Nanobody replacements against an archaeal BrnT family toxin

The target was a BrnT family toxin from Archaea, possibly a single domain of it: MPDWKNIKLLYGDNTLDHIARHRVSLSEVHNVFDGFFIPYRINVNGALRYFVLGESYGRVLVVILEPSGTNEMLLITAFDAPDSKKKLYRGKLKSE

The starting nanobody, numbered sequentially like the target: QVQLQESGGGLVQAGGSLRLSCAASGNVAGINGMGWYRQAPGKERELVASIISSGSTNYADSVKGRFTISRDNAKNTVYLQMNSLKPEDTAVYYCAAAEGVYPRRRVYTESSYDYWGQGTQVTVSS

Backbone model:
Amino acid sequence: MPDWKNIKLLYGDNTLDHIARHRVSLSEVHNVFDGFFIPYRINVNGALRYFVLGESYGRVLVVILEPSGTNEMLLITAFDAPDSKKKLYRGKLKSE
Amino acid sequence: QVQLQESGGGLVQAGGSLRLSCAASGNVAGINGMGWYRQAPGKERELVASIISSGSTNYADSVKGRFTISRDNAKNTVYLQMNSLKPEDTAVYYCAAAEGVYPRRRVYTESSYDYWGQGTQVTVSS
């Protein structure tokens, strides 16, 4: 189980260009990890990844991470959450 | 999606010790907050101790100095070491886990806990 409070995001310029095609900035990705977020473990072609739901000022995002070391996460992509995932995220946030 | 299994309850004389364990299984990647609650007959369920994945802990005043919560993140298991037990500690003890991460929050409210174990009885006799 990652220590989600203390993760370090790793990325290069190609990744920043990739998320920009989804209209997502790096600052919006950082905002996901500054607020309430819900990580899920997923398997992609035999590799462990994390599907993370969070938000930046009401914009609900998915962030895809790949672990690459102790609490180090490679940023793979980020995009707007589909409607079903927005409802899931907002429902969890309101349950408190 | 997450199952919690408590163990380690039982009967013990006042002044004695017990160690409770709670193993979490399933899709545990999003579990950050975990804790122990207890409920004695005729009473409301109350927080005993809580811990987040970073190791920060919180305790009810009634157990401070006697109980210690700890966590093995690799095994997805939390423990409650209960020392200097009193008859007042007699209750069913429940493990609870919260899905989702508030990065600046150390303590979650009871309503934040999504998953609960079936409970383990602790009975402290005089």

Every structure and outcome here was computed, and no binding was measured.

The first round put aspartate in place of the binder's Glu99, a CDR3 residue that rested against the target's Ile38. This was predicted to impair binding. The variant could not be placed confidently on the target. Aspartate keeps the charge but is one carbon shorter, so it may have offered too little nonpolar surface to Ile38.

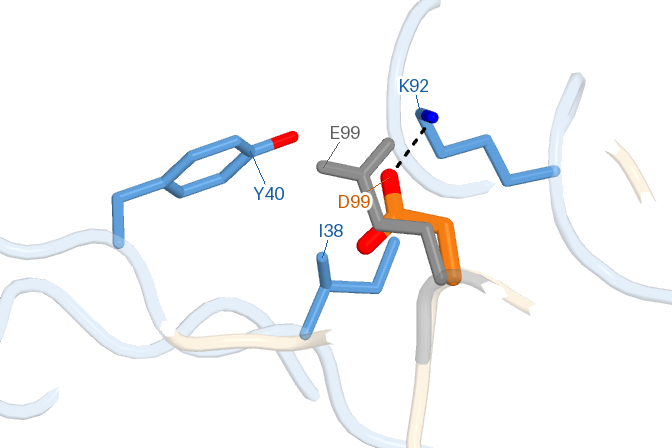
Aspartate in place of Glu99 near the target's Ile38, Tyr40 and Lys92, with the old side chain gray, the new one orange and target residues blue. Here and below, any dashes link polar atoms that lie close in one sampled model; some don't hold up in repeat predictions, and the text doesn't count them.

Next came serine in place of Ile31 in CDR1, alanine in place of Glu99 and threonine in place of Gly100. Besides Glu99's contact with the target's Ile38, Ile31 had grazed its Met1, and Gly100 its Phe36, Phe37 and Ile38. The combination was predicted to impair binding severely. No reliable complex emerged, and the effect could not be assigned to any one replacement.

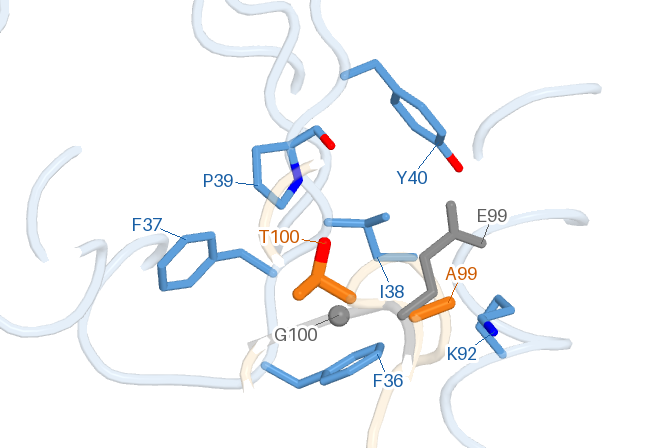
Alanine in place of Glu99 and threonine in place of Gly100, laid onto the earlier pose beside the target's Phe36, Phe37 and Ile38.

In CDR1, tryptophan went in place of Gly30, whose backbone formed a hydrogen bond with that of the target's Pro39. The prediction was improved binding, making this the best design so far. Trp30 kept the bond and lay against the target's Met1, Pro2, Trp4, Pro39 and Arg41. Its broad ring probably helped by covering surface that glycine left exposed.

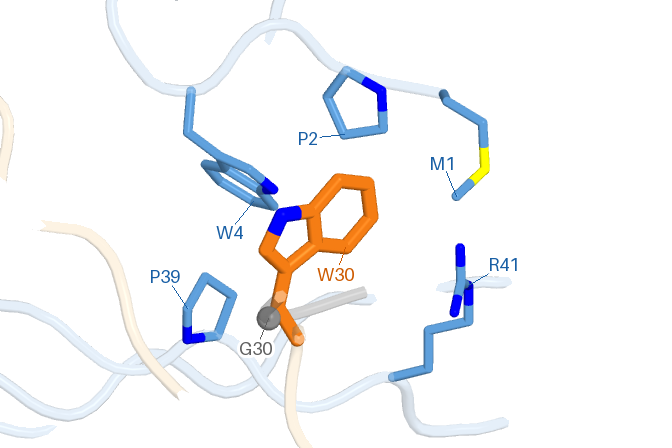
Tryptophan in place of Gly30, with the target's Met1, Pro2, Trp4, Pro39 and Arg41.

With Trp30 retained, leucine was tried in place of Glu99, which now formed a salt bridge with the target's Lys92 and no longer packed against Ile38. Predicted binding was badly impaired. The variant's position on the target was uncertain. In this particular setting, leucine may have sacrificed the charge pair without finding a nonpolar partner.

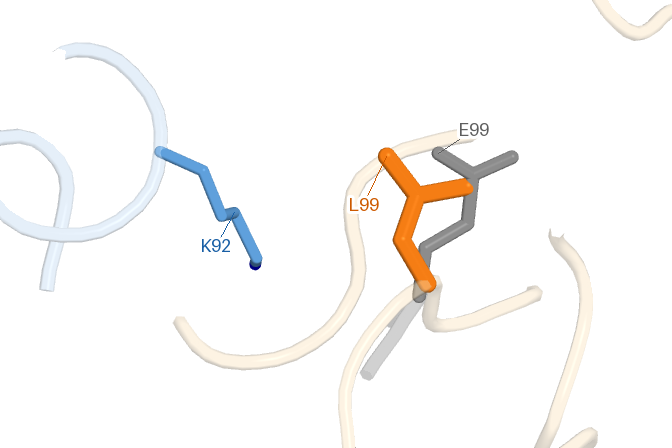
Leucine in place of Glu99, with the target's Lys92.

The following round combined glycine in place of Trp30, aspartate in place of Asn32 and serine in place of Thr109. Trp30 had covered the target patch around Trp4 and Pro39, while the other two had no consistent contacts. Together they were predicted to improve binding greatly, and all three entered the best design so far.

The binder shifted, leaving Gly30, Asp32 and Ser109 only brushing the target's Pro39, Met1 and Glu96, respectively. The binder's Asn27 now lay against the target's Tyr40 and bonded to the backbone of Arg41, and Ala29 regained a backbone hydrogen bond to Trp4. A better seating of CDR1 may explain the gain, but no single replacement could be credited.

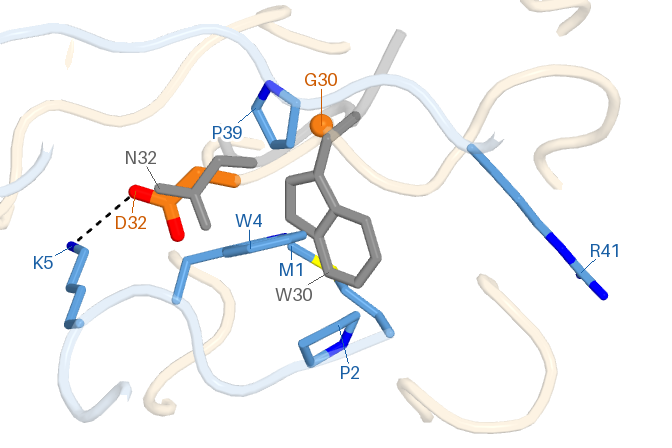
Glycine in place of Trp30 and aspartate in place of Asn32, with the target's Met1, Trp4, Lys5 and Pro39.

Isoleucine then went in place of Val101, a CDR3 residue nestled against the target's Trp4, Phe37 and Pro39 and paired backbone to backbone with Phe37. Predicted binding was essentially unchanged, so valine stayed. Ile101 preserved those contacts and also reached the target's Lys5. Either branched, nonpolar side chain seemed to suit this hydrophobic patch.

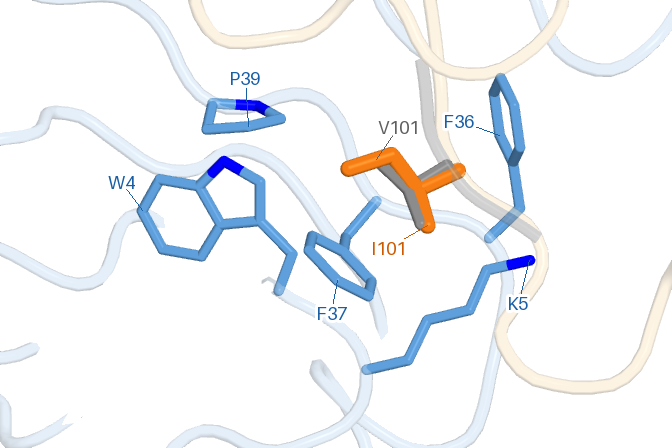
Isoleucine in place of Val101, with the target's Trp4, Lys5, Phe37 and Pro39.

Another round put glycine in place of Ala29, which touched the target's Arg41 and Tyr50 and bonded through its backbone to Trp4. This was expected to impair binding sharply. Gly29 lost those interactions and only skimmed the target's Met1, Trp4 and Pro39. Removing the methyl group probably both reduced packing and loosened the loop.

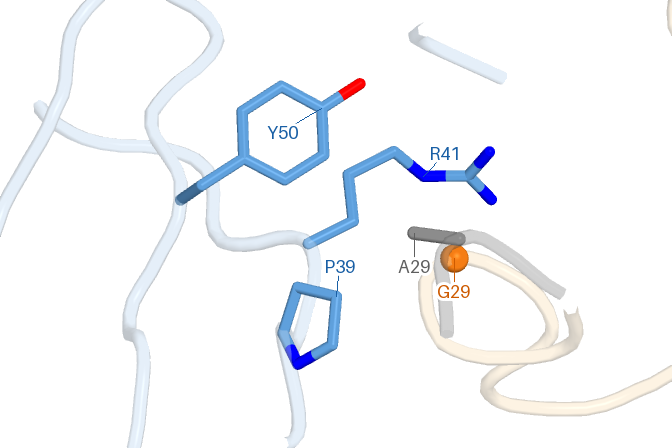
Glycine in place of Ala29, with the target's Pro39, Arg41 and Tyr50.

Glutamine was tried in place of Tyr108, a CDR3 residue with no lasting hold on the target. The computed result was a large impairment of binding. Gln108 made only glancing contact with the target's Glu96, which did not explain the loss. The aromatic ring may have supported the shape of CDR3 itself.

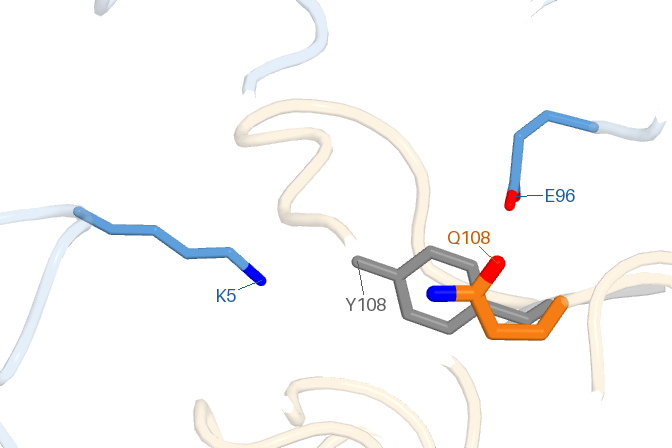
Glutamine in place of Tyr108, with the target's Lys5 and Glu96.

Back in CDR1, glutamate went in place of Ala29, the residue lying against the target's Arg41 and Tyr50 and bonded to Trp4. Binding was predicted to stay about the same, and alanine was kept. Glu29 maintained all three interactions, though the binder's Asn27 lost its bond to Arg41. The first side-chain carbon, which glycine lacks, apparently mattered more than added length or charge.

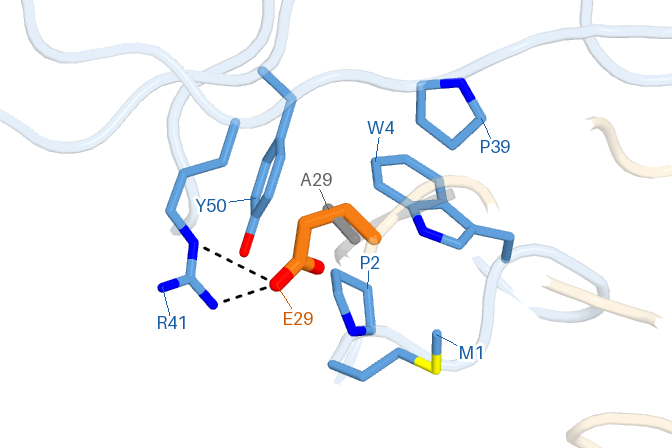
Glutamate in place of Ala29, with the target's Trp4, Arg41 and Tyr50.

Histidine was next placed in CDR3, in place of Ser112, which lightly touched the target's Ser95 and Glu96. It made little difference to predicted binding and was not adopted. His112 brushed the target's Lys94 and Ser95. The binder gained a salt bridge from Asp114 to Lys94 and lost one from Arg105 to Glu96, among other exchanges that may have roughly cancelled.

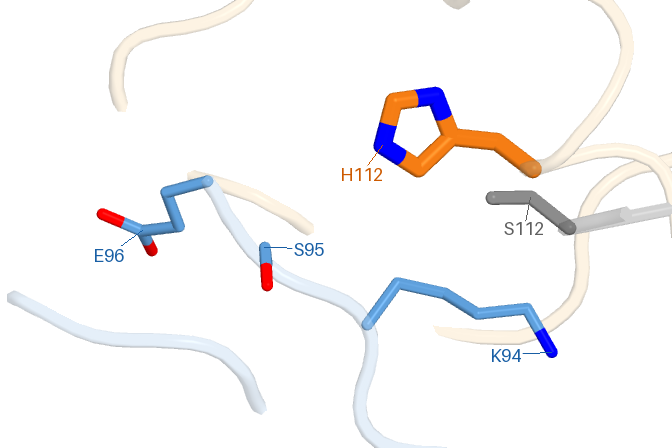
Histidine in place of Ser112, with the target's Lys94, Ser95 and Glu96.

Proline then went in place of Gly30, which at this stage just reached the target's Pro39. A steep impairment of binding was predicted. Pro30 packed against the target's Trp4 and Pro39, but the binder's Asn27 lost its hold on Tyr40 and Arg41, and Ala29 lost its bond to Trp4. Since tryptophan had fitted here earlier, proline's constrained backbone was a likelier cause than its size.

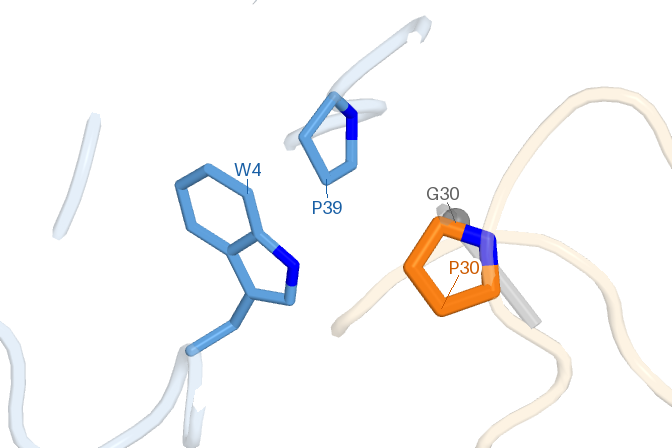
Proline in place of Gly30, with the target's Trp4 and Pro39.

One round joined asparagine in place of Gly30, glycine in place of Tyr102 and glycine in place of Ser109. Tyr102 had rested on the target's Phe36 and Leu93, whereas Gly30 and Ser109 only grazed Pro39 and Glu96. The set was predicted to impair binding heavily. It yielded no dependable placement of the binder. Losing the tyrosine's packing was a plausible cause, although it was not tested alone.

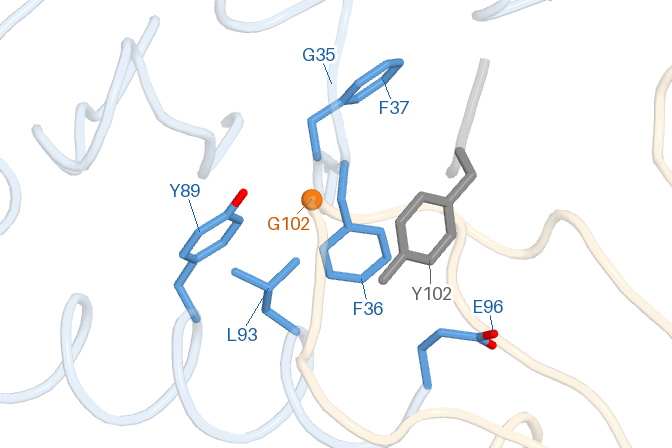
Glycine in place of Tyr102, laid onto the earlier pose beside the target's Phe36 and Leu93.

Glutamate was tried in place of Pro103, whose ring sat against the target's Asp34, Gly35 and Phe37. Modelled binding was greatly impaired. Glu103 lay close to the similarly negative Asp34, the binder shifted, and its Arg104 and Ser111 lost hydrogen bonds to the target backbone. Charge repulsion and the loss of a rigid ring probably both contributed.

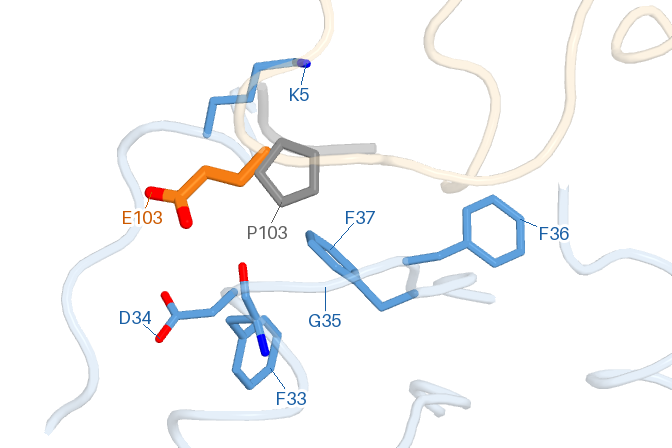
Glutamate in place of Pro103, with the target's Asp34, Gly35 and Phe37.

The next variant carried phenylalanine in place of Ala29, alanine in place of Arg105 and valine in place of Ser109. Ala29 had contacted the target's Trp4, Arg41 and Tyr50, while Arg105 formed a salt bridge with Glu96 and Ser109 skimmed it. The prediction was a major impairment of binding. Phe29 kept Trp4 and Arg41 but traded Tyr50 for Met1, Ala105 bonded through its backbone to the target's Lys5, and Val109 still skimmed Glu96. The bulky ring or the missing salt bridge could have been responsible, but their effects were not separated.

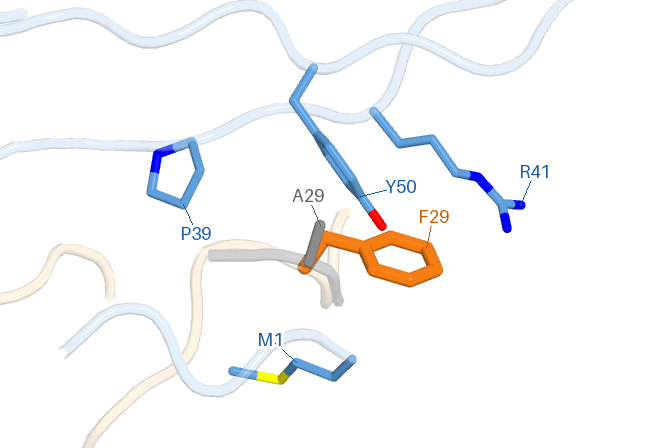
Phenylalanine in place of Ala29, with the target's Met1, Arg41 and Tyr50.

Isoleucine went in place of Ser112, again at the fringe of the target's Ser95 and Glu96. It was predicted to impair binding. Ile112 leaned on the target's Lys94, while the binder's Val101 lost contact with Pro39 and Ser111 lost its bond to Ser95. Histidine had cost that bond too, so isoleucine's branched, greasy side chain may simply have suited this polar stretch less well.

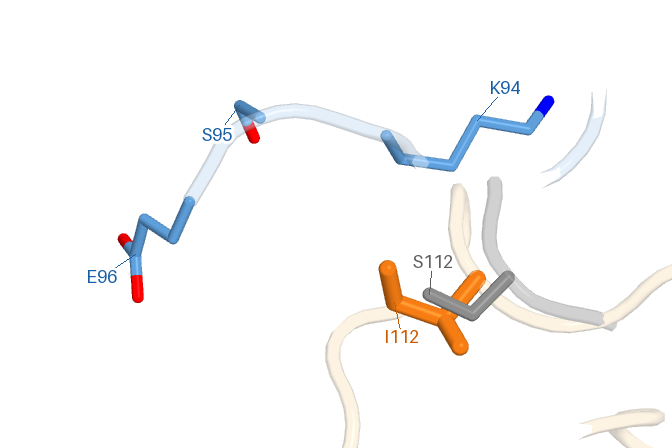
Isoleucine in place of Ser112, with the target's Lys94, Ser95 and Glu96.

Proline was then tried in place of Gly100, which lay lightly along the target's Phe36, Phe37 and Ile38. This was computed to impair binding drastically. The binder took a different pose, with Pro100 against the target's His30. Proline probably could not adopt the backbone shape that let neighbouring Val101 pair with Phe37.

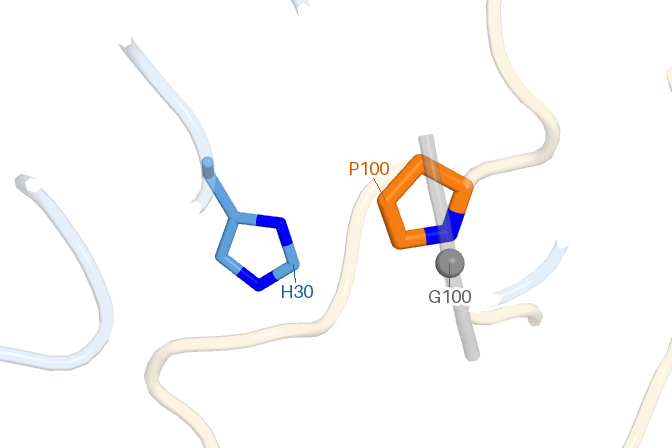
Proline in place of Gly100 beside the target's His30, with the old binder laid onto the new pose.

Threonine went in place of Ser111, which formed a hydrogen bond to the backbone of the target's Ser95. Predicted binding hardly changed, and serine remained. Thr111 made the same bond, suggesting that the shared hydroxyl did the work and the extra methyl added little.

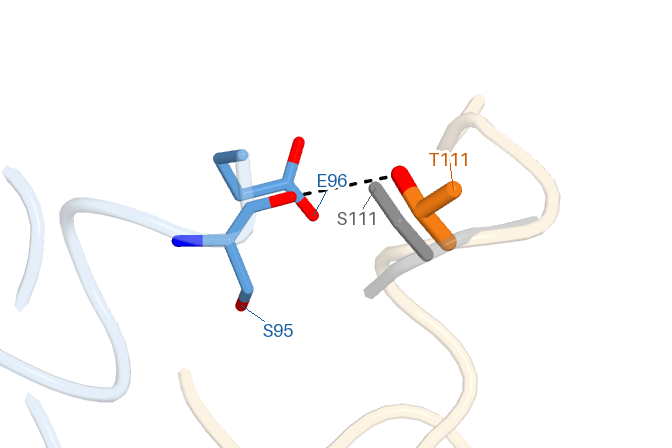
Threonine in place of Ser111, with the target's Ser95 and Glu96.

Leucine in place of Glu99 came up again, now alongside Gly30, Asp32 and Ser109. Here the glutamate touched the target's Ile38 and formed a salt bridge with Lys92. The replacement was predicted to improve binding and was kept. Leu99 packed against the target's Ile38 and Tyr40 and made a backbone hydrogen bond to Lys92. Unlike in the Trp30 design, position 99 was already against Ile38, so added hydrophobic contact probably outweighed the lost charge pair.

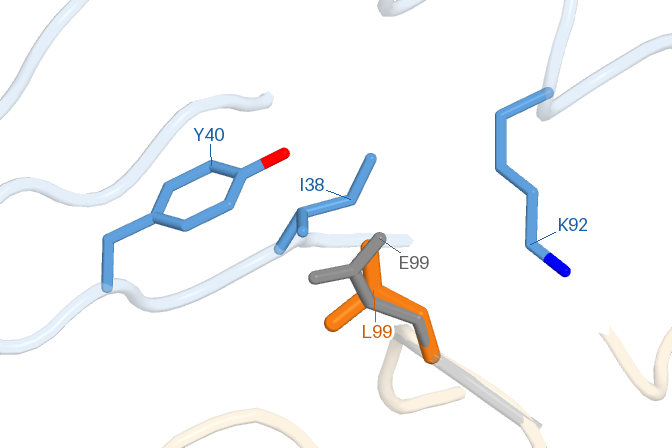
Leucine in place of Glu99, with the target's Ile38, Tyr40 and Lys92.

That variant was the best overall, with a confidently modelled interface and much better predicted binding than the start. It differed by Asp32, Leu99 and Ser109, and its sequence was: QVQLQESGGGLVQAGGSLRLSCAASGNVAGIDGMGWYRQAPGKERELVASIISSGSTNYADSVKGRFTISRDNAKNTVYLQMNSLKPEDTAVYYCAAALGVYPRRRVYSESSYDYWGQGTQVTVSS

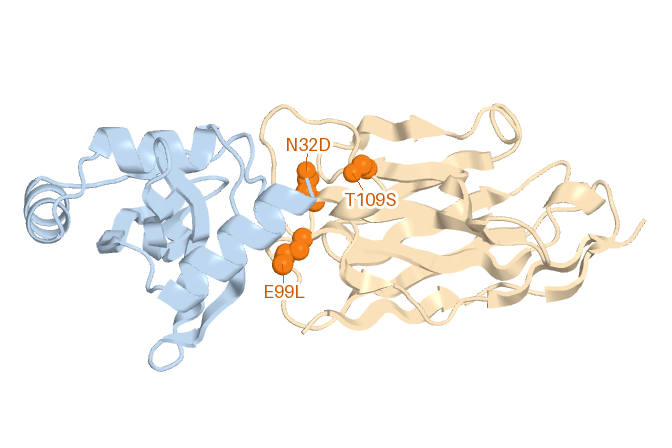
The whole final complex, with the target pale blue, the binder pale orange and the side chains that differ from the start as orange spheres.

Against this target, the predictions favor a largely nonpolar CDR3 stretch along target residues 34 to 40. That means leucine at binder position 99 when it can reach Ile38 and Tyr40, glycine at 100, valine or isoleucine at 101, and proline at 103. Tyr102 on the target's Phe36 also appears worth keeping, as does Tyr108 despite its lack of steady contact.

In CDR1, they favor Asn27 against the target's Tyr40 and Arg41, and alanine or glutamate at 29 against Arg41 and Tyr50. Gly30 was favored together with Asp32 and Ser109, and Asp32 paired with the target's Lys5 in the final model. The polar edge is served by a hydroxyl at 111 for the target's Ser95, serine or histidine at 112, and the salt bridges from Arg105 to Glu96 and Asp114 to Lys92, though neither bridge was tested alone.

The predictions disfavor glycine at binder position 29, proline at 30 or 100, aspartate at 99, isoleucine at 112, and a negative charge at 103 beside the target's Asp34.